The target is the phage-derived Gp49-like protein from Streptosporangiaceae: MSCIAPHVAPLQATHERLTWLKPRDDDRYRLVGWTCDCRAVVYELRSSGGAFFVHRIVQGRPRTIPETGRTRAAEAHKLWLAILLGQAR

The starting antibody Fv, numbered sequentially along each chain, is: VH: EVQLVESGAEVKKPGSSVKVSCKASGGIFSSLTVSWVRQAPGQGLEWMGRINSIYDTIRYAQKFQGRVTITADESTSTAYMELSSLRSEDTAVYYCARGLSPGLESLLHYWGQGTTVTVSS VL: QSALTQPASVSGSLGQSVTISCTGTSSDVDFDGGVSWYQQHPGKAPNLMIYDDLRLPGVSNRFSGSKSGNTASLTISGLQAEDEADYYCSSDTDSNQAVFGGGTKLTVL

Predicted complex (target, then binder):
Amino acid sequence: MSCIAPHVAPLQATHERLTWLKPRDDDRYRLVGWTCDCRAVVYELRSSGGAFFVHRIVQGRPRTIPETGRTRAAEAHKLWLAILLGQAR
Amino acid sequence: EVQLVESGAEVKKPGSSVKVSCKASGGIFSSLTVSWVRQAPGQGLEWMGRINSIYDTIRYAQKFQGRVTITADESTSTAYMELSSLRSEDTAVYYCARGLSPGLESLLHYWGQGTTVTVSS
Amino acid sequence: QSALTQPASVSGSLGQSVTISCTGTSSDVDFDGGVSWYQQHPGKAPNLMIYDDLRLPGVSNRFSGSKSGNTASLTISGLQAEDEADYYCSSDTDSNQAVFGGGTKLTVL
Repeated sequence: MSCIAPHVAPLQATHERLTWLKPRDDDRYRLVGWTCDCRAVVYELRSSGGAFFVHRIVQGRPRTIPETGRTRAAEAHKLWLAILLGQAR
Repeated sequence: EVQLVESGAEVKKPGSSVKVSCKASGGIFSSLTVSWVRQAPGQGLEWMGRINSIYDTIRYAQKFQGRVTITADESTSTAYMELSSLRSEDTAVYYCARGLSPGLESLLHYWGQGTTVTVSS
Repeated sequence: QSALTQPASVSGSLGQSVTISCTGTSSDVDFDGGVSWYQQHPGKAPNLMIYDDLRLPGVSNRFSGSKSGNTASLTISGLQAEDEADYYCSSDTDSNQAVFGGGTKLTVL
């Protein structure tokens, strides 16, 4: 048993480009979803104070750790699925 | 799969220091976001601190502030915890652990086998 | 003293259900950040079982988690001998430190 989280599918040629922002310094968050760390890029769906957002973690050096804009749960879950299916960045 | 392997058991005298290593292996990209948790005989789990190499942060439990030093060496995928000024109550099993995700500091899914440190004269 | 309070022990008979509580004793404990549950058999490292109401892959559906206000609960139904272990809840504080409850020894009768 090698992975306990999904792998992000290959990026589709017609994917939507997301806007990635400088991460806020949140002290508390709830982990809602995550992708397998057997990949160089790991995505986390987080919530904080009722707002949902995605962190993109590029493992290795130099690191980039941008996040998406904060949204409601429904919008965030649609984005999360799009990322997993390669339909967005 | 990710595996954490700790250094071997130690017997130490009061007043000395111990340094426990935790080597991460088995993954393509190993994160050095490592937490240290100890457990004295017959006692509960006690969080000591963590190092997060994704966000370049270190945090120590207040109880251990000033006695514990946590470091990491990315070139060897190894984290270290050093505890100084040892006393008999520091006798415990010392675990390293890693979260489900590289940047995650909680949800400790991967654990080392534990390092027994015995402090006696 | 831990900022998370658990009963020291609980017991139940084979096939019955038990519930282990975990209560934040300080305003510094943030259950909005989630509560996790660990199982530990003697001589072994802790094993992450549950995060809030979500079971980790491979964890039996006999284990369930819930929380309300400042109290989280782990319920184990259909008790089996292998469930005899120590159980710890864990959460974070406002000062971004992890904390474990004092642990609960489950005895299966």

Every structure and outcome here reflects a computed view of the interface, not a laboratory measurement.

True or false: would VL D53T/D94T outperform the starting design in binding the target? False, the two are predicted to tie. VL D53 only grazes target R30, and threonine makes no steady contact. VL D94T gives up a salt bridge to target R28, so that charge pair appears dispensable. The starting sequence remains the working design.

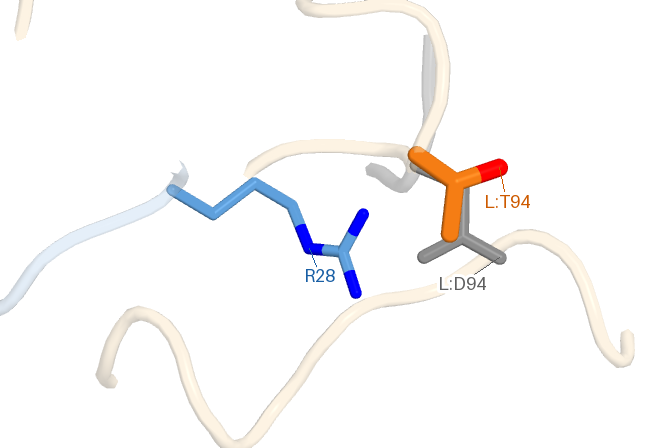
VL D94T beside target R28, with the old side chain gray, the new one orange and the target blue. These views use one predicted model apiece and draw its polar contacts as dashes; a bond that most other predictions lack is treated as absent in the text.

Would VH S31R be a step backward? Yes, predicted binding worsens. The small CDR-H1 serine lightly touches target Q59, while the mutant cannot be placed reliably. Arginine may be too bulky here, although so faint a contact does not establish the cause.

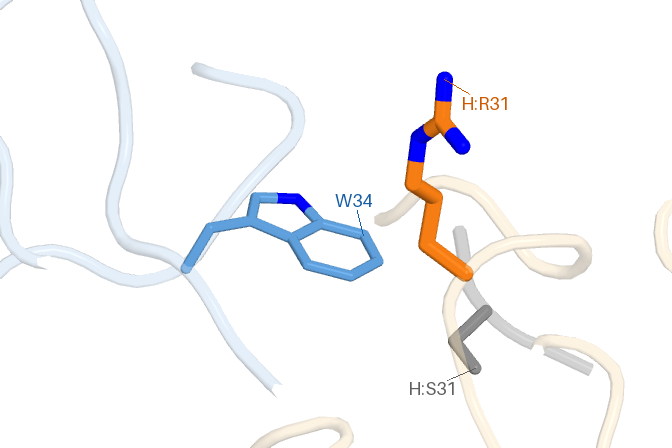
VH S31R with target W34, the old binder overlaid on the new pose.

Would VH P102S/L104G/H109D be worth keeping? No, modelled binding declines sharply. In CDR-H3, P102 rests against target D37, V42 and Q59, L104 against target Y29 and L31, and H109 against target I4. The mutant has no dependable pose. Lost packing and a floppier loop are plausible causes, but no single mutation can be blamed.

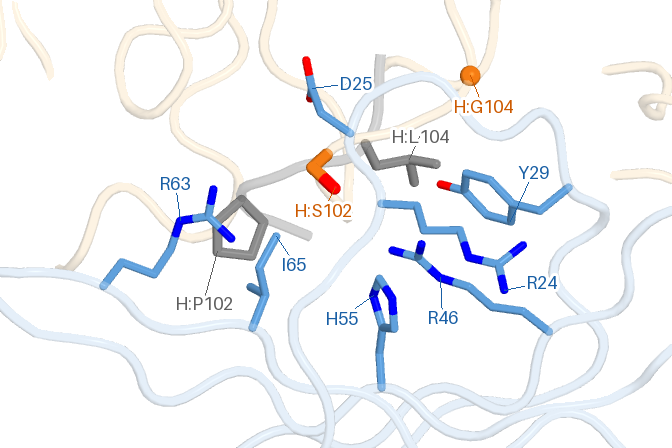
VH P102S/L104G with target residues including Y29, R46 and H55, the old binder overlaid on the new pose.

If VL D30W/D94T were built, would it beat the working design? Most likely, yes: predicted binding improves. Both aspartates form salt bridges with target R28. In their place, VL W30 packs against target R28 and Y29, and VL T94 makes a backbone hydrogen bond to that arginine. A broad aromatic face may suit this patch better than charge alone. The pair enters the working design together.

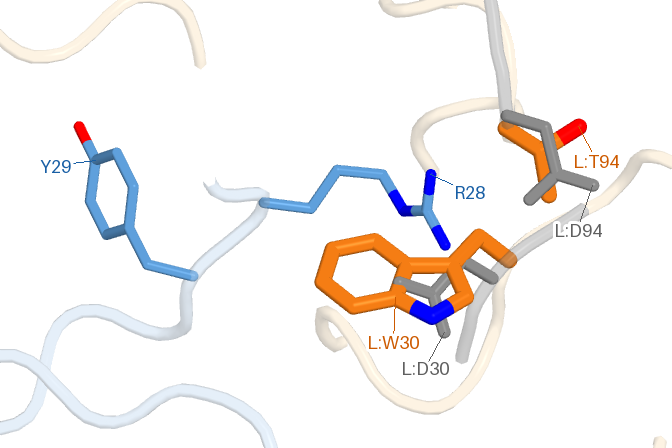
VL D30W/D94T beside target R28 and Y29.

What affinity change is expected for VH L100Y with VL T94D? A large decrease. VH L100 lies against target W34, and VL T94 holds the backbone hydrogen bond to target R28. No reliable arrangement emerges for the mutant. Since earlier designs accommodate VL D94, crowding by the tyrosine is the likelier cause, though it is not tested alone.

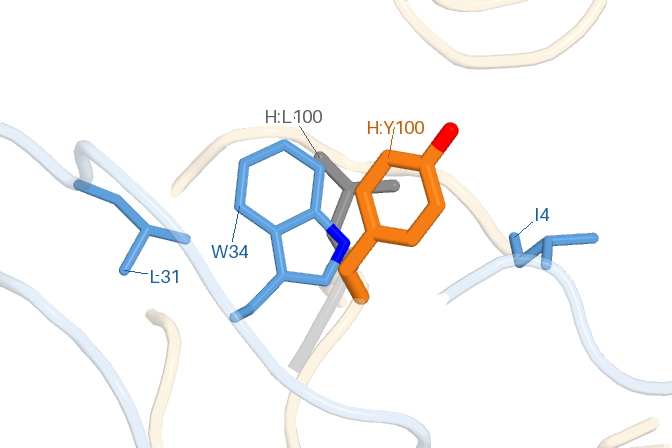
VH L100Y among target I4, L31 and W34.

How would binding shift with VH L104T? It is predicted to strengthen. Leucine packs against target Y29 and L31; threonine keeps the L31 contact and adds a hydrogen bond to target E44. Nearby, VH G103 gains backbone hydrogen bonds to target Y29 and E44, and VH S101 settles against target W34. The smaller, polar residue seems to let CDR-H3 seat more closely, and it is carried forward.

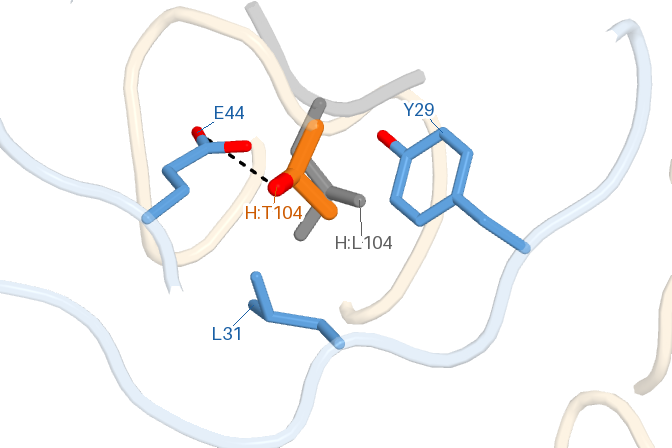
VH L104T with target Y29, L31 and E44.

True or false: would VH T104I with VL G33E/Y51N outperform the working design? False, it is predicted to do far worse. Isoleucine lacks the hydroxyl for bonding to target E44. VL Y51 packs against target R30 and L31 and hydrogen-bonds to the latter's backbone, a reach asparagine may not match. VL G33 only skims target Y29 and R30. The mutant's placement is uncertain, and the three effects cannot be separated.

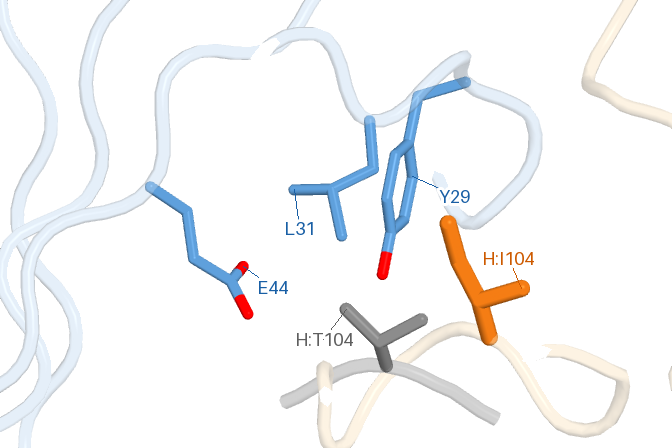
VH T104I with target Y29, L31 and E44.

Would VH R98Y with VL W30D set the binder back? Yes, predicted binding worsens greatly. Tyrosine cannot reproduce the salt bridge from VH R98 to target D37, and aspartate removes the ring covering target R28 and Y29. Either loss could contribute, and there is no trustworthy pose to inspect.

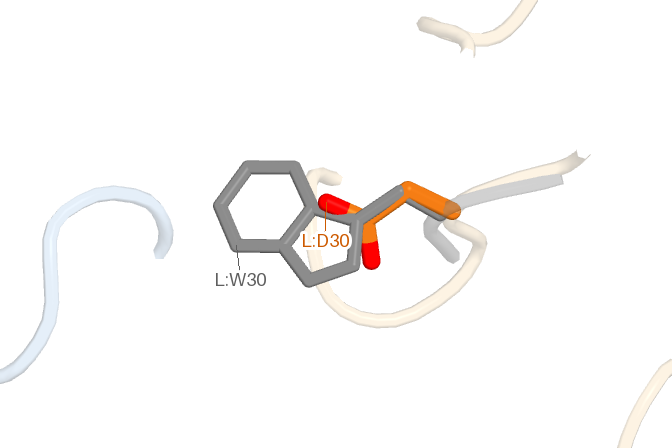
VL W30D, the old binder overlaid on the new pose, with no target residue near enough to draw.

If VL N96L were adopted, would it earn its place? Not especially; computed binding barely changes. Asparagine just brushes target R28, whereas leucine packs against it. The added contact brings no evident benefit, so the working design keeps asparagine.

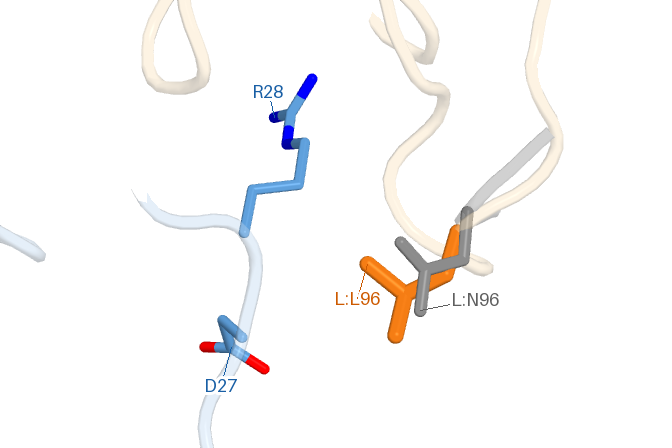
VL N96L beside target D27 and R28.

Would a VH I54D/S101N mutant beat the working design? Probably not; it is predicted to fall far short. VH I54 nestles against target I57, R63 and I65, a largely greasy surface that should suit aspartate poorly. VH S101 fits against target W34 and E44 and hydrogen-bonds to the glutamate. Both fits may suffer, but the new pose is too uncertain to tell.

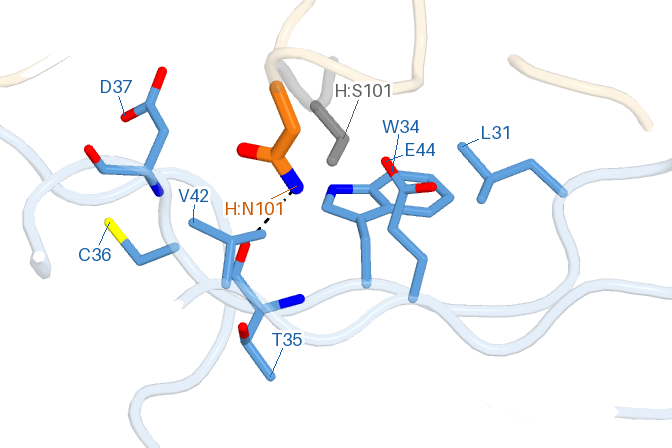
VH S101N among target residues including W34, V42 and E44.

What is the expected affinity change for VH I54W/P102Y/H109R? A steep decrease. The original residues pack against three target patches: I57/R63/I65, D37/V42/Q59 and I4, respectively. Every replacement is larger, which suggests crowding, although the mutant yields no convincing pose to confirm it.

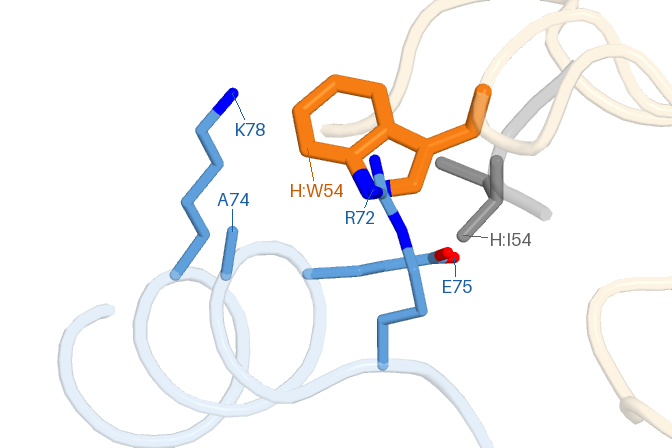
VH I54W with target R72, A74, E75 and K78, the old binder overlaid on the new pose.

How would binding respond to VH P102N with VL W30E? It is predicted to weaken greatly. The mutant gives up both the rigid proline against target D37, V42 and Q59 and the tryptophan against target R28 and Y29, and its position is unresolved. Offering target R28 an opposite charge apparently cannot compensate.

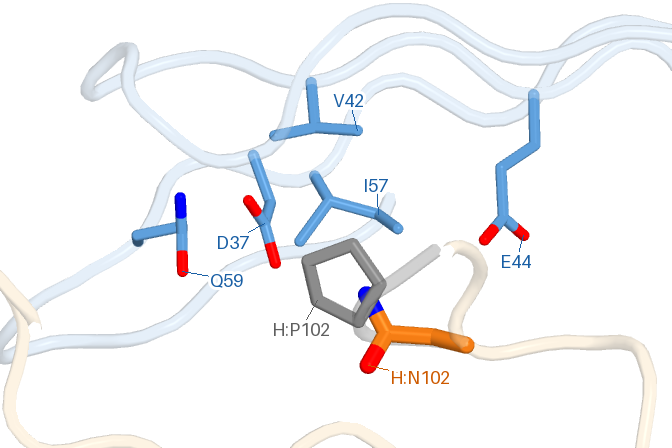
VH P102N among target D37, V42, E44, I57 and Q59.

True or false: would VH Y55W outperform the working design? False, it is predicted to underperform. The tyrosine hydrogen-bonds to target R46 and H55 and packs against target H55 and I65. Tryptophan keeps I65 but otherwise lies against target P23, R24 and D25. VL Y51 also loses its bond to the target L31 backbone. New backbone hydrogen bonds, from VH E105 to target Y29 and VL D32 to target R30, seem not to repay these losses.

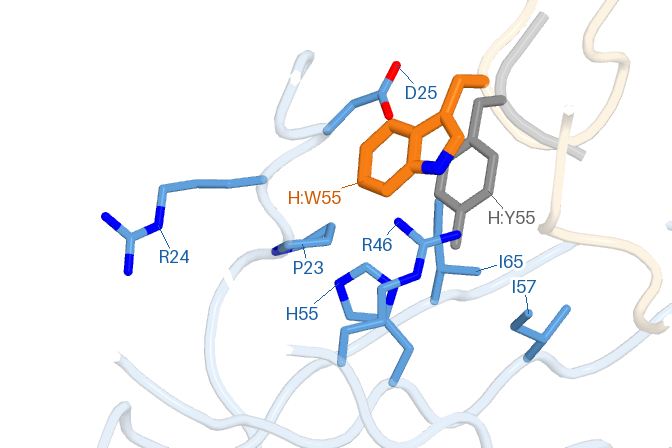
VH Y55W with target P23, R24, D25, R46, H55, I57 and I65.

Would VH L100P/T104S/E105L be a step backward? No, it is a predicted step forward. Proline preserves the contact with target W34, serine only grazes target L31 and E44, and leucine packs against target Y29, which glutamate hardly reached. VH P102 shifts from target D37 and Q59 to I57. VH I54 gains target Q59 and VH L107 gains target W34, while VH I28 loses target R39. The loop may be settling onto more hydrophobic surface, and all three mutations are carried forward with shared credit.

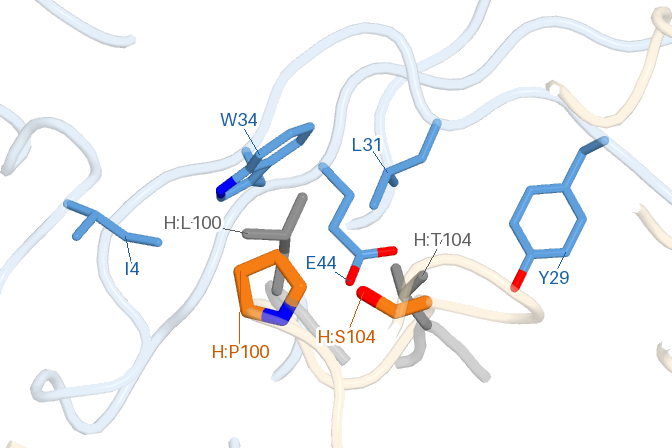
VH L100P/T104S with target I4, Y29, L31, W34 and E44.

Would VH P100I with VL D28K/N96L be worth adopting? Not especially; modelled binding hardly moves. Isoleucine touches target I4 as well as W34, but VH S101 loses its packing against target E44. VL D28K removes a marginal contact with target R28. VL N96, which now hydrogen-bonds to and packs against target D27, gives way to a leucine against target R28. Gains and losses may cancel, and the working design stands.

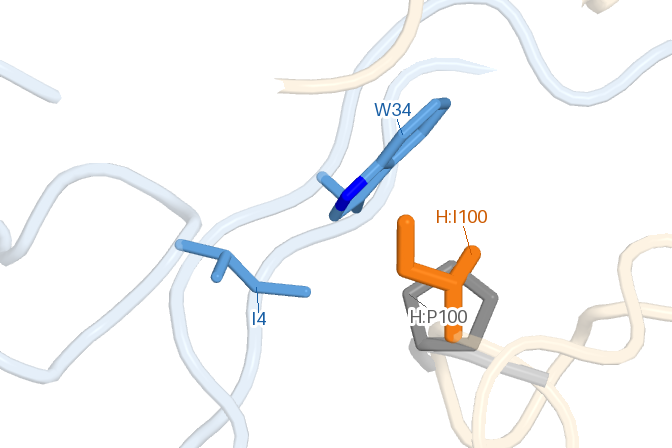
VH P100I beside target I4 and W34.

If VH S101N/L107Q were built, would it beat the working design? Probably not; predicted binding falls far short. Both new residues still touch target W34, and asparagine still meets target E44, but the serine's hydrogen bond to it disappears. That loss, or the more polar glutamine against the target's tryptophan, could explain why similar packing is not enough.

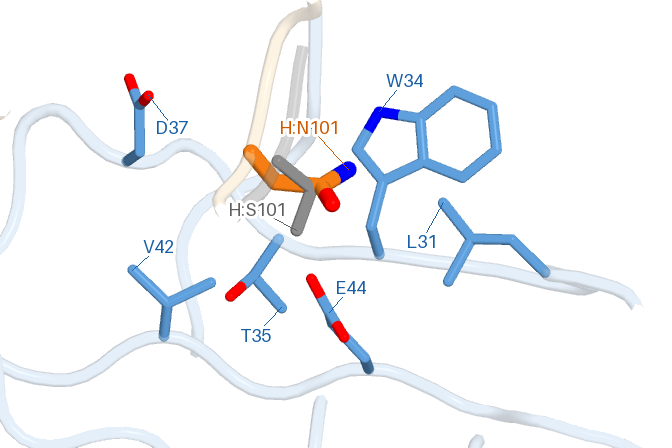
VH S101N among target L31, W34, T35, D37, V42 and E44.

What affinity change is expected for VL Q97R? An increase. Neither residue contacts the target steadily, and packing is lost between VH L105 and target Y29 and between VL N96 and target D27. The contacts do not explain the gain, but the mutation joins the working design.

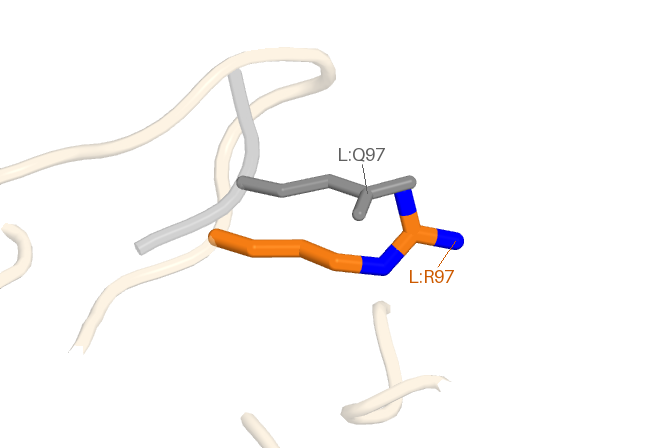
VL Q97R, with no target residue close enough to draw.

How would binding shift with VH H109F? It is predicted to stay level. Histidine and phenylalanine both rest against target I4, suggesting that either flat ring serves. Histidine stays.

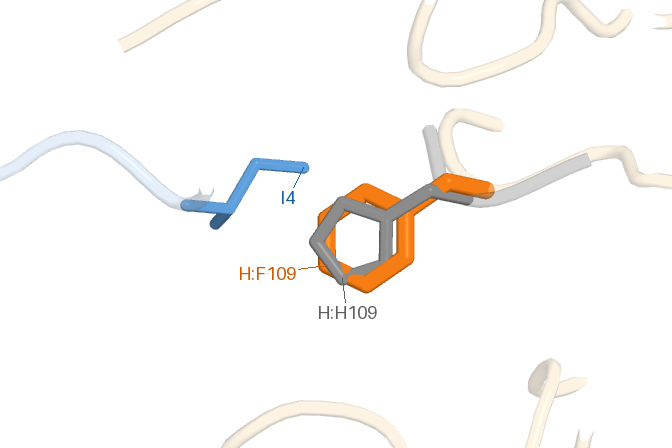
VH H109F beside target I4.

The best design overall carries VH L100P/L104S/E105L and VL D30W/D94T/Q97R. Its interface is modelled with confidence, and it is predicted to bind far better than the start.

Its sequence is: VH: EVQLVESGAEVKKPGSSVKVSCKASGGIFSSLTVSWVRQAPGQGLEWMGRINSIYDTIRYAQKFQGRVTITADESTSTAYMELSSLRSEDTAVYYCARGPSPGSLSLLHYWGQGTTVTVSS VL: QSALTQPASVSGSLGQSVTISCTGTSSDVWFDGGVSWYQQHPGKAPNLMIYDDLRLPGVSNRFSGSKSGNTASLTISGLQAEDEADYYCSSDTTSNRAVFGGGTKLTVL

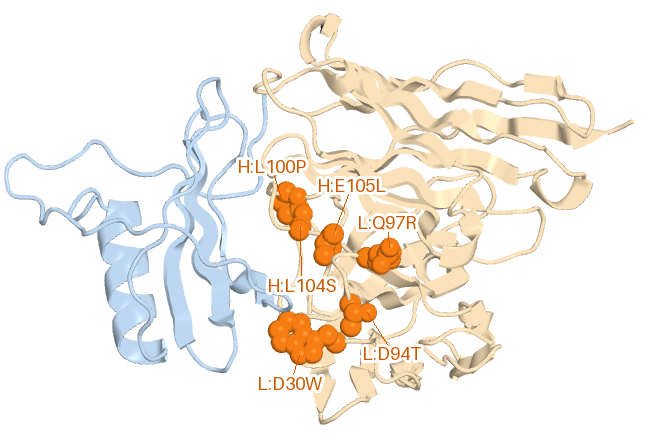
The final complex, with the target pale blue, the binder pale orange and side chains that differ from the start as orange spheres.

The predictions favor a compact CDR-H3 against target W34 and E44. That means proline or an aliphatic residue at VH 100, a hydrogen-bonding serine at VH 101, proline at VH 102 and leucine at VH 107. A small hydroxyl-bearing residue suits VH 104, apparently helping the VH G103 backbone reach target Y29 and E44. Around this core, they favor VH R98 opposite target D37, a ring at VH 109 against target I4, hydrophobic VH I54 against target I57 and I65, and VH Y55 bonding to target R46 and H55.

In VL, they favor W30 over target R28 and Y29, together with T94, and retain Y51 bonding to the target L31 backbone. VL R97 helps for reasons the contacts leave open. The predictions disfavor arginine at VH 31 and tryptophan at VH 55. With less certainty about each position, since the mutations come in groups, they also argue against large aromatics at VH 54, 100 or 102, asparagine at VH 101, and acidic or polar replacements at VH 54, 102 and 107 or VL 30.